The target is a DUF7167 domain-containing protein from an unclassified Acinetobacter, and the sequence used may be only one domain of it. The binder is a 78-residue minibinder. Structures and binding changes alike come from computational models; none has been observed in an experiment.

Target sequence: MTNFNDLKIKLSLSIGYASAKRTDEHSLSDYFEEDEWLSLSETERAKALDEIADEWSYNYIDIGVSLTGGEHV
Starting binder sequence: SLKPRPGESLLFSAYIRFRDPGRTFEAWFRVRVRPDGKVEIEPVGVRVNSSNVSAEELERMLRRAAYRVRREVKKLLQ

The site on the target combines an exposed strand (Ile61 to His72), a neighbouring helix carrying the acidic residues Asp50 and Asp54, and a loop around Ile15 to Tyr17. In the starting model, the binder's first strand pairs with the target's strand backbone to backbone, while its long C-terminal helix lies across the target's helix and loop. Each mutant below is compared with the working design, meaning the best design so far.

## Mutant 1: F12N/M61L

Once the F12N/M61L mutant is considered, binding to the target is expected to decrease relative to the working design, which stays unchanged. Binder Phe12, in the first strand, rests on the target's Val65, Ser66 and Leu67; Met61, in the helix, touches target Ile15 and Tyr17. The model places neither new side chain reliably. Polar asparagine probably suits the nonpolar part of this surface less well than phenylalanine, though the two substitutions are not separated.

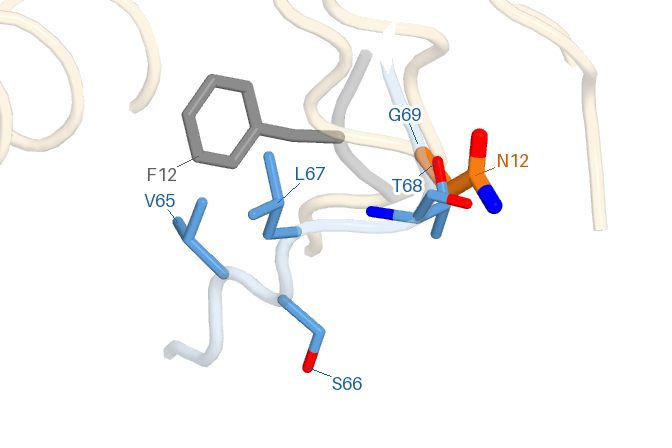
F12N laid onto the earlier design's pose, with the old side chain in gray, the new one in orange and target residues Val65, Ser66 and Leu67 among those in blue. These views use one predicted model apiece and draw its polar contacts as dashes; the text follows the consensus of the predictions, so the two can differ.

## Mutant 2: R17Q/R19F

The predicted effect of R17Q/R19F on binding, judged against the working design, is a reduction, and neither substitution is kept. Binder Arg17 and Arg19, at the end of the first strand, both form salt bridges with target Asp62. The Arg19 side chain also hydrogen-bonds to the backbone of target Tyr58 and Asn59. Neither replacement is placed with confidence, but neither carries a positive charge, so the likely cost is lost attraction to Asp62.

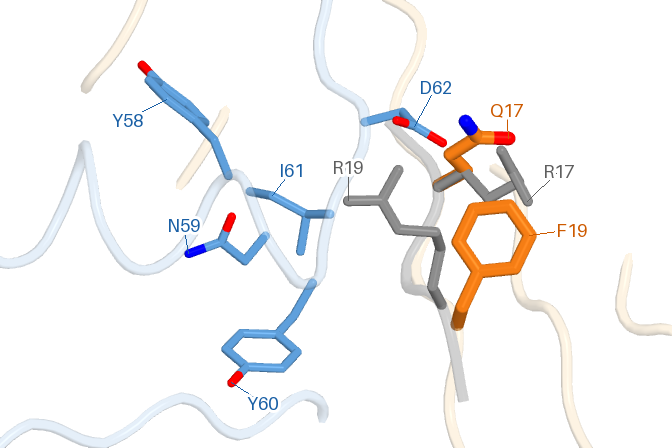
R17Q and R19F laid onto the earlier design's pose, near target residues Tyr58, Asn59, Tyr60 and Asp62.

## Mutant 3: R23K/E57K

Upon R23K/E57K, the complex with the target is predicted to form as readily as before, and the working design is retained. Binder Arg23, in a loop, touches target Tyr17 and hydrogen-bonds to Ser19. Lys23 keeps the first contact and loses the second. In the helix, Lys57 gains a fuller contact with Tyr17 than Glu57 had. The loss and the gain may offset each other.

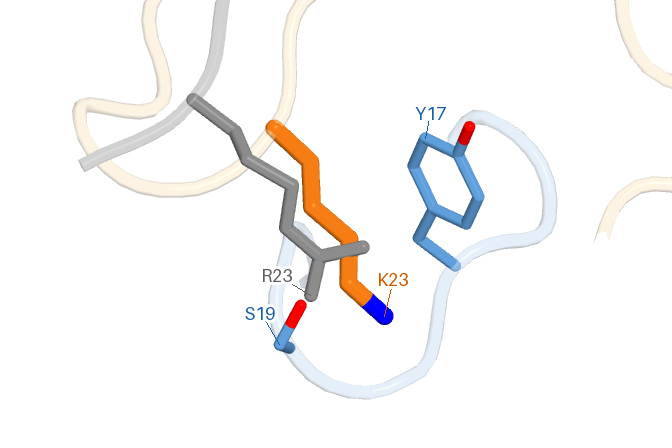
R23K in the binder loop, facing target residues Tyr17 and Ser19.

## Mutant 4: S9N/S50P

With S9N/S50P in place, the target is predicted to be engaged better than by the working design, and both substitutions are carried forward. Residue 9 sits in the binder's first strand, where its backbone pairs with target Glu71. Asn9 keeps that pairing and adds a side-chain hydrogen bond to Glu71, which its longer polar side chain plausibly allows. Residue 50, in a loop, has no steady target contact before or after, so its share is unclear. Binder Leu11 also gains contacts with Gly70 and Glu71.

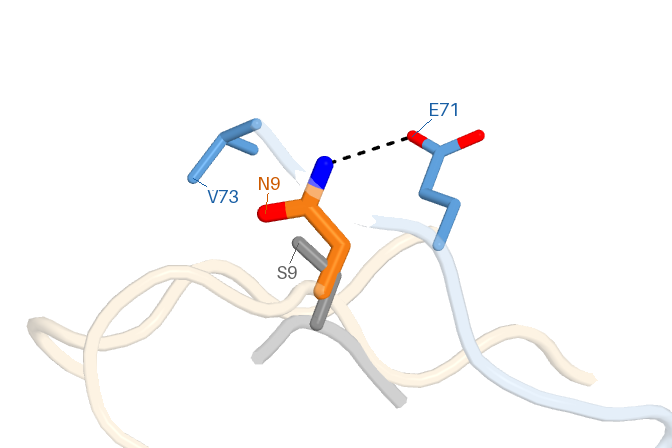
S9N in the binder's first strand, beside target residues Glu71 and Val73.

## Mutant 5: L11Q/D20E

Predicted binding verdict, L11Q/D20E in the binder: much worsened, so Leu11 and Asp20 remain. Leu11 lies mid-strand against target Gly69, Gly70 and Glu71, and its backbone bonds with Thr68 and Gly69. Asp20, in the following loop, touches target Ala20 and forms a salt bridge with Arg22. Neither new residue has a dependable modelled position. Glutamine is more polar than leucine, while glutamate keeps aspartate's charge but is longer; the pair does not show which change matters more.

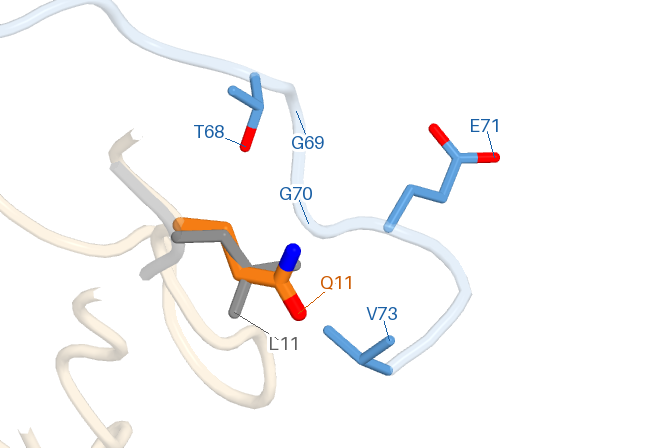
L11Q in the binder's first strand, near target residues Thr68, Gly69, Gly70 and Glu71.

## Mutant 6: S13H/V69R

Applied to this binder, S13H/V69R is predicted to be strongly detrimental to binding the target, and it is not adopted. Binder Ser13 pairs with target Ser66 through its backbone, in the middle of the strand pairing. Val69, on the helix, makes only marginal contact with target Ile63. Neither replacement is confidently placed. Both are much bulkier than the originals, so crowding is a reasonable inference, but the substitution responsible is not isolated.

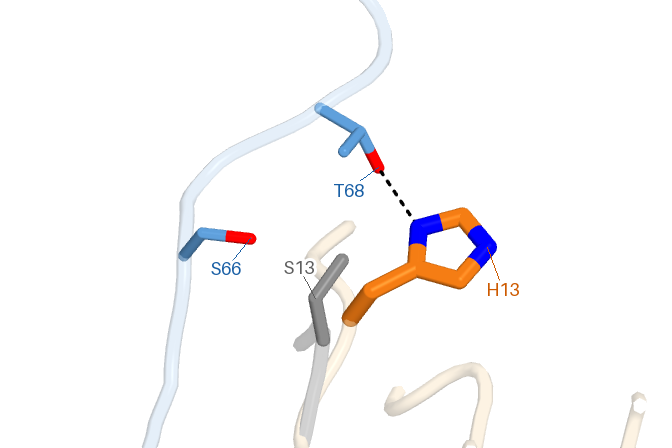
S13H in the binder's first strand, facing target residues Ser66 and Thr68.

## Mutant 7: F18A/R23G

Once the F18A/R23G mutant is considered, binding to the target is expected to increase greatly relative to the working design, and both substitutions are carried forward. Phe18, at the end of the first strand, touches target Leu13, Ile15, Ala20 and Ile61; Ala18 keeps only Ile15. Gly23 retains just a trace of Arg23's contact with Tyr17. Meanwhile, binder Ile16 gains contact with target Ile15, and Asp20 exchanges its salt bridge with Arg22 for a hydrogen bond to Ser19. Smaller side chains may relieve crowding here, although the contacts alone do not account for so large a gain.

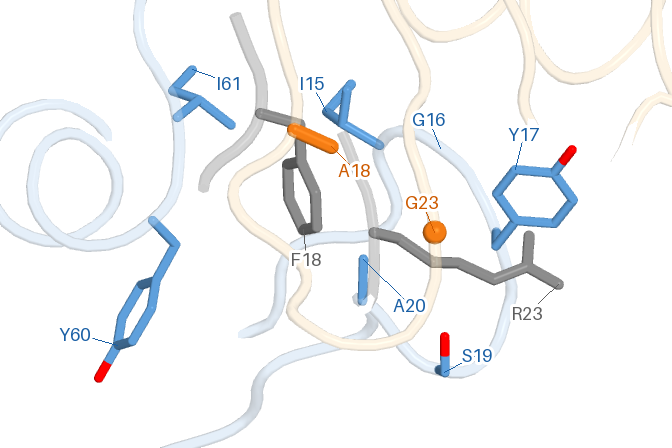
F18A and R23G in the binder, near target residues Ile15, Tyr17, Ser19 and Ile61.

## Mutant 8: D20N/R32E

The predicted effect of D20N/R32E on binding, judged against the working design, is a large reduction, and the mutant is set aside. In the loop, Asp20 gives up its hydrogen bond to target Ser19; Asn20 instead bonds through its side chain to the backbone of Leu13 and Ala20. In the second strand, Arg32 forms a salt bridge with target Glu71, whereas Glu32 places a like charge nearby. That repulsion probably contributes, and binder Asn9 also loses its side-chain hydrogen bond to Glu71.

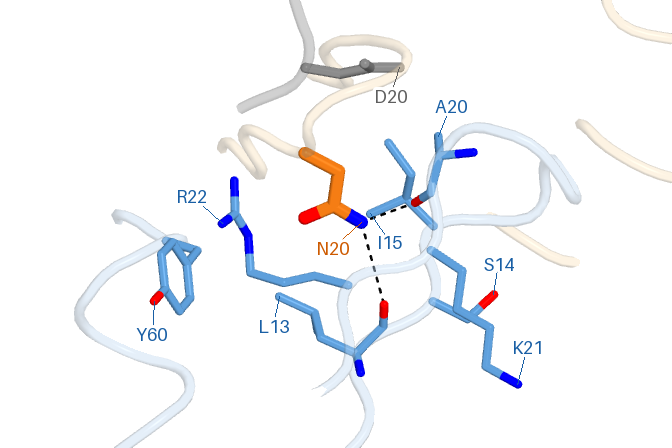
D20N in the binder loop, near target residues Leu13, Ser19 is not drawn, Ala20 and Arg22.

## Mutant 9: N9S/S13T

Upon N9S/S13T, the complex with the target is predicted to form far less readily, so Asn9 and Ser13 stay. Both lie in the first strand, paired through their backbones with target Glu71 and Ser66 respectively. The Asn9 side chain also hydrogen-bonds to Glu71. The model gives no trustworthy position for either new residue. Serine's shorter side chain may reach Glu71 less well, but the threonine change could contribute just as much.

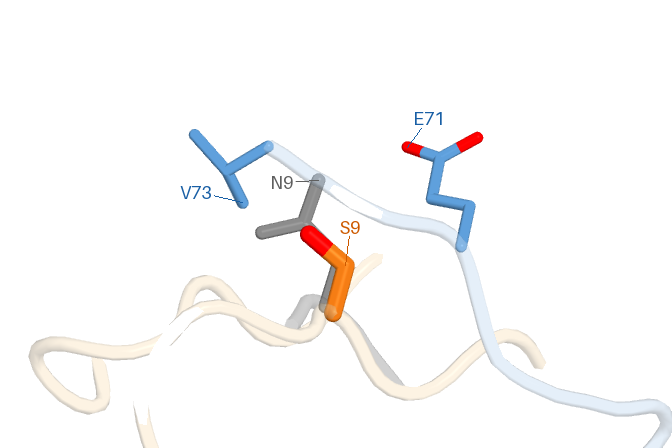
N9S laid onto the earlier design's pose, beside target residues Glu71 and Val73.

## Mutant 10: N49S/M61F

With N49S/M61F in place, the target is predicted to be engaged worse than by the working design, which is left as it was. The backbone of Asn49, in the third strand, hydrogen-bonds to target Tyr17; Ser49 has no steady contact. On the helix, Met61 lies against Gly16 and Tyr17, while Phe61 meets Ile15 instead. Binder Ile16 and Ala18 both lose Ile15, perhaps because the bulkier aromatic ring displaces them.

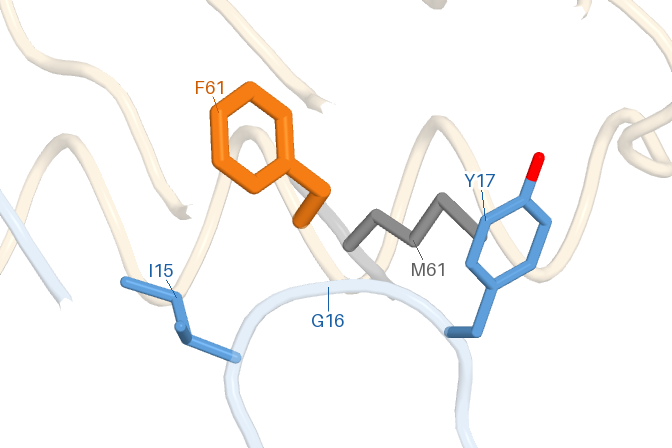
M61F on the binder helix, near target residues Ile15, Gly16 and Tyr17.

## Mutant 11: K74E/L76F

Predicted binding verdict, K74E/L76F in the binder: improved, and both substitutions are carried forward. Residue 76, near the end of the helix, touches target Val65 as either leucine or phenylalanine. Residue 74 has no steady target contact in either form. Elsewhere, binder Arg64 gains a side-chain hydrogen bond to the backbone of Gly16, while Arg19 and Lys75 each lose a hydrogen bond. Phenylalanine's larger nonpolar surface may help against Val65, but the contacts do not settle the cause.

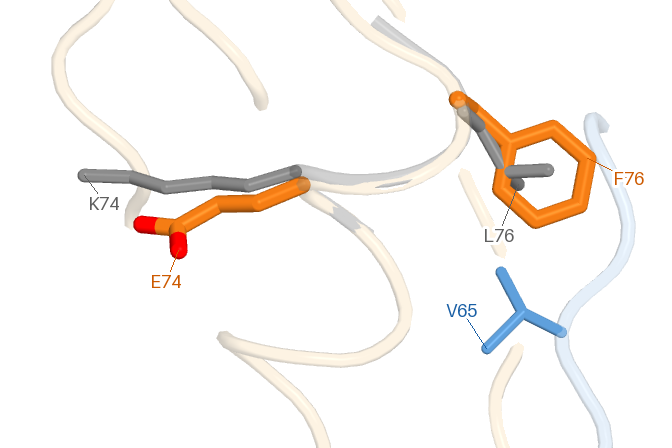
K74E and L76F on the binder helix, with target residue Val65.

## Mutant 12: F25Y/A65G

Applied to this binder, F25Y/A65G is predicted to be strongly detrimental to binding the target, and neither substitution is kept. Phe25, in the second strand, rests on target Ile15 and Gly16; Tyr25 retains only slight contact with Ile15. Ala65, on the helix, gives up a marginal contact with the same residue on becoming glycine. Tyrosine's added polar group may fit poorly beside Ile15, though the loss cannot be assigned to it alone.

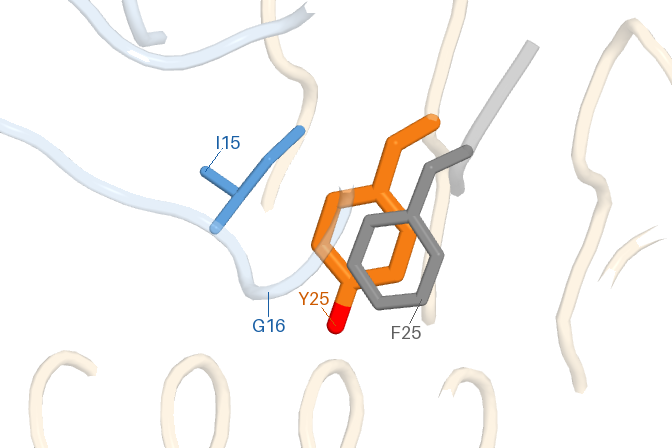
F25Y in the binder's second strand, near target residues Ile15 and Gly16.

## Mutant 13: D20H/E72V

Once the D20H/E72V mutant is considered, binding to the target is expected to decrease sharply relative to the working design, which keeps Asp20 and Glu72. Asp20 hydrogen-bonds to target Ser19 from the loop. Glu72, on the helix, hydrogen-bonds to Tyr58 and also touches Ile63 and Val65. Neither replacement is modelled with confidence. Valine's side chain cannot hydrogen-bond to Tyr58, which is one plausible cost, but the histidine change is not tested separately.

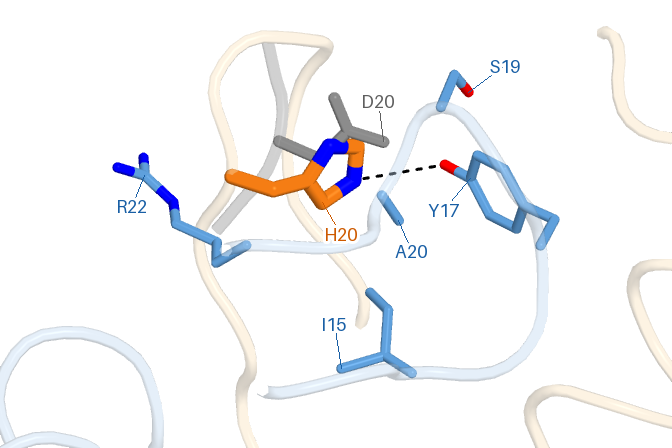
D20H in the binder loop, near target residues Tyr17, Ser19, Ala20 and Arg22.

## Mutant 14: F25K/F76W

The predicted effect of F25K/F76W on binding, judged against the working design, is a large reduction, and both phenylalanines remain. Phe25 meets target Ile15 and Gly16, while Phe76 lies against Val65. The new side chains have no reliable modelled positions. Lysine brings a positive charge to a spot beside nonpolar Ile15, a likely penalty; whether tryptophan's greater bulk also hurts is left open.

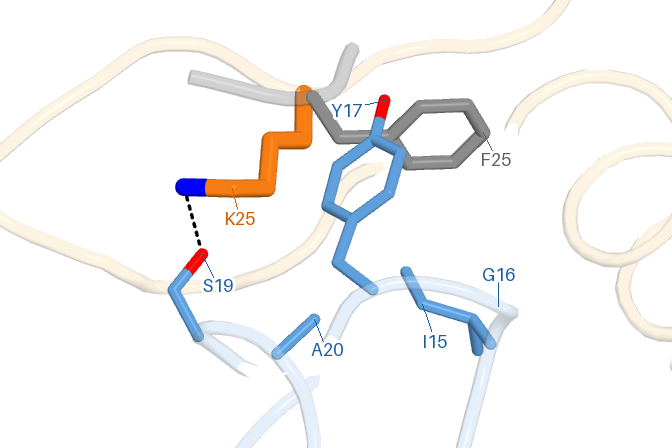
F25K in the binder's second strand, near target residues Ile15, Gly16 and Tyr17.

## Mutant 15: L2Y/I16K

Upon L2Y/I16K, the complex with the target is predicted to form far less readily, and the working design stands. Leu2, in the binder's N-terminal loop, touches target Leu67. Ile16, in the first strand, sits against Ile15 and Ile63. Neither new residue is placed with confidence. A charged lysine is a poor match for two isoleucines, which probably accounts for some of the loss, while the effect of Tyr2 remains unknown.

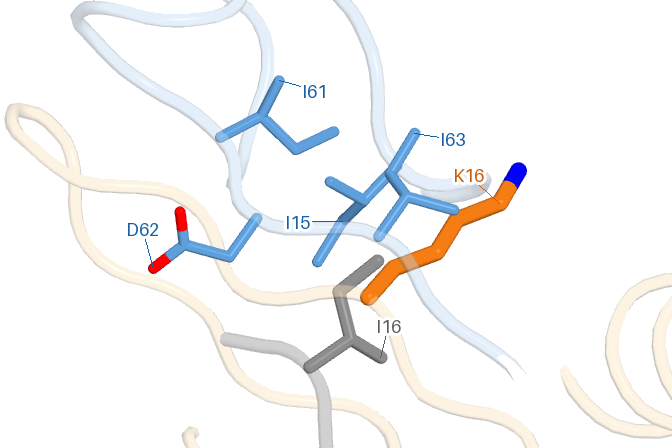
I16K in the binder's first strand, near target residues Ile15 and Ile63.

## Mutant 16: E8M/R64E

With E8M/R64E in place, the target is predicted to be engaged far worse than by the working design, so neither substitution is adopted. Met8, in the first strand, keeps Glu8's contacts with target Glu71 and His72 and adds Gly70. On the helix, Arg64 loses its side-chain hydrogen bonds to the backbone of Ser14 and Gly16, and Glu64 touches Ile15 instead. Binder Arg17 also loses its salt bridge with Asp62. These lost polar contacts fit the decline, without showing which substitution drives it.

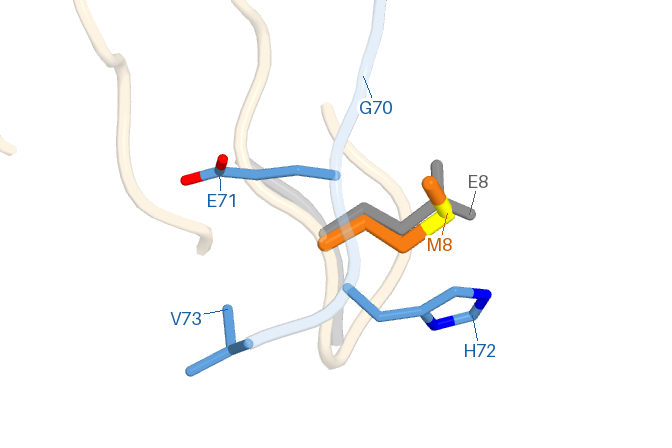
E8M in the binder's first strand, near target residues Gly70, Glu71 and His72.

## The final design

The overall best is the working design left by K74E/L76F. It combines S9N, S50P, F18A, R23G, K74E and L76F, and is predicted to bind far better than the starting design.

Final binder sequence: SLKPRPGENLLFSAYIRARDPGGTFEAWFRVRVRPDGKVEIEPVGVRVNPSNVSAEELERMLRRAAYRVRREVEKFLQ

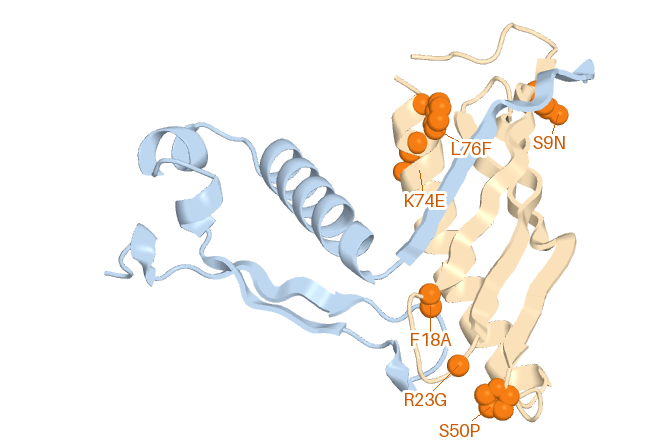
The whole final complex, with the target in pale blue, the binder in pale orange and the side chains that differ from the start shown as orange spheres.

## What this target wants from a binder

The predictions favor a first strand that pairs along the target's exposed strand, with nonpolar side chains at positions 11, 12 and 16 and a small serine at 13. Asparagine is favored at 9, where it can reach Glu71: gaining it accompanies an improvement and losing it a decline, each time alongside another change.

Charge should complement the target. Arginines at 17 and 19 suit Asp62, Arg32 suits Glu71, and the basic residues at 68, 71 and 75 face the target's acidic helix, though those three are never varied. Arg64 and Glu72 appear useful for their hydrogen bonds. At 20, aspartate is favored over glutamate, asparagine and histidine, but always in paired tests.

Around Ile15 to Tyr17, the predictions favor phenylalanine at 25 and methionine at 61, with alanine at 18 and glycine at 23 as a pair. Phenylalanine at 76 is favored near Val65, again without isolated proof. The changes to avoid are polar or charged side chains against the nonpolar patches, acidic ones beside Glu71, and added bulk where the strands pair.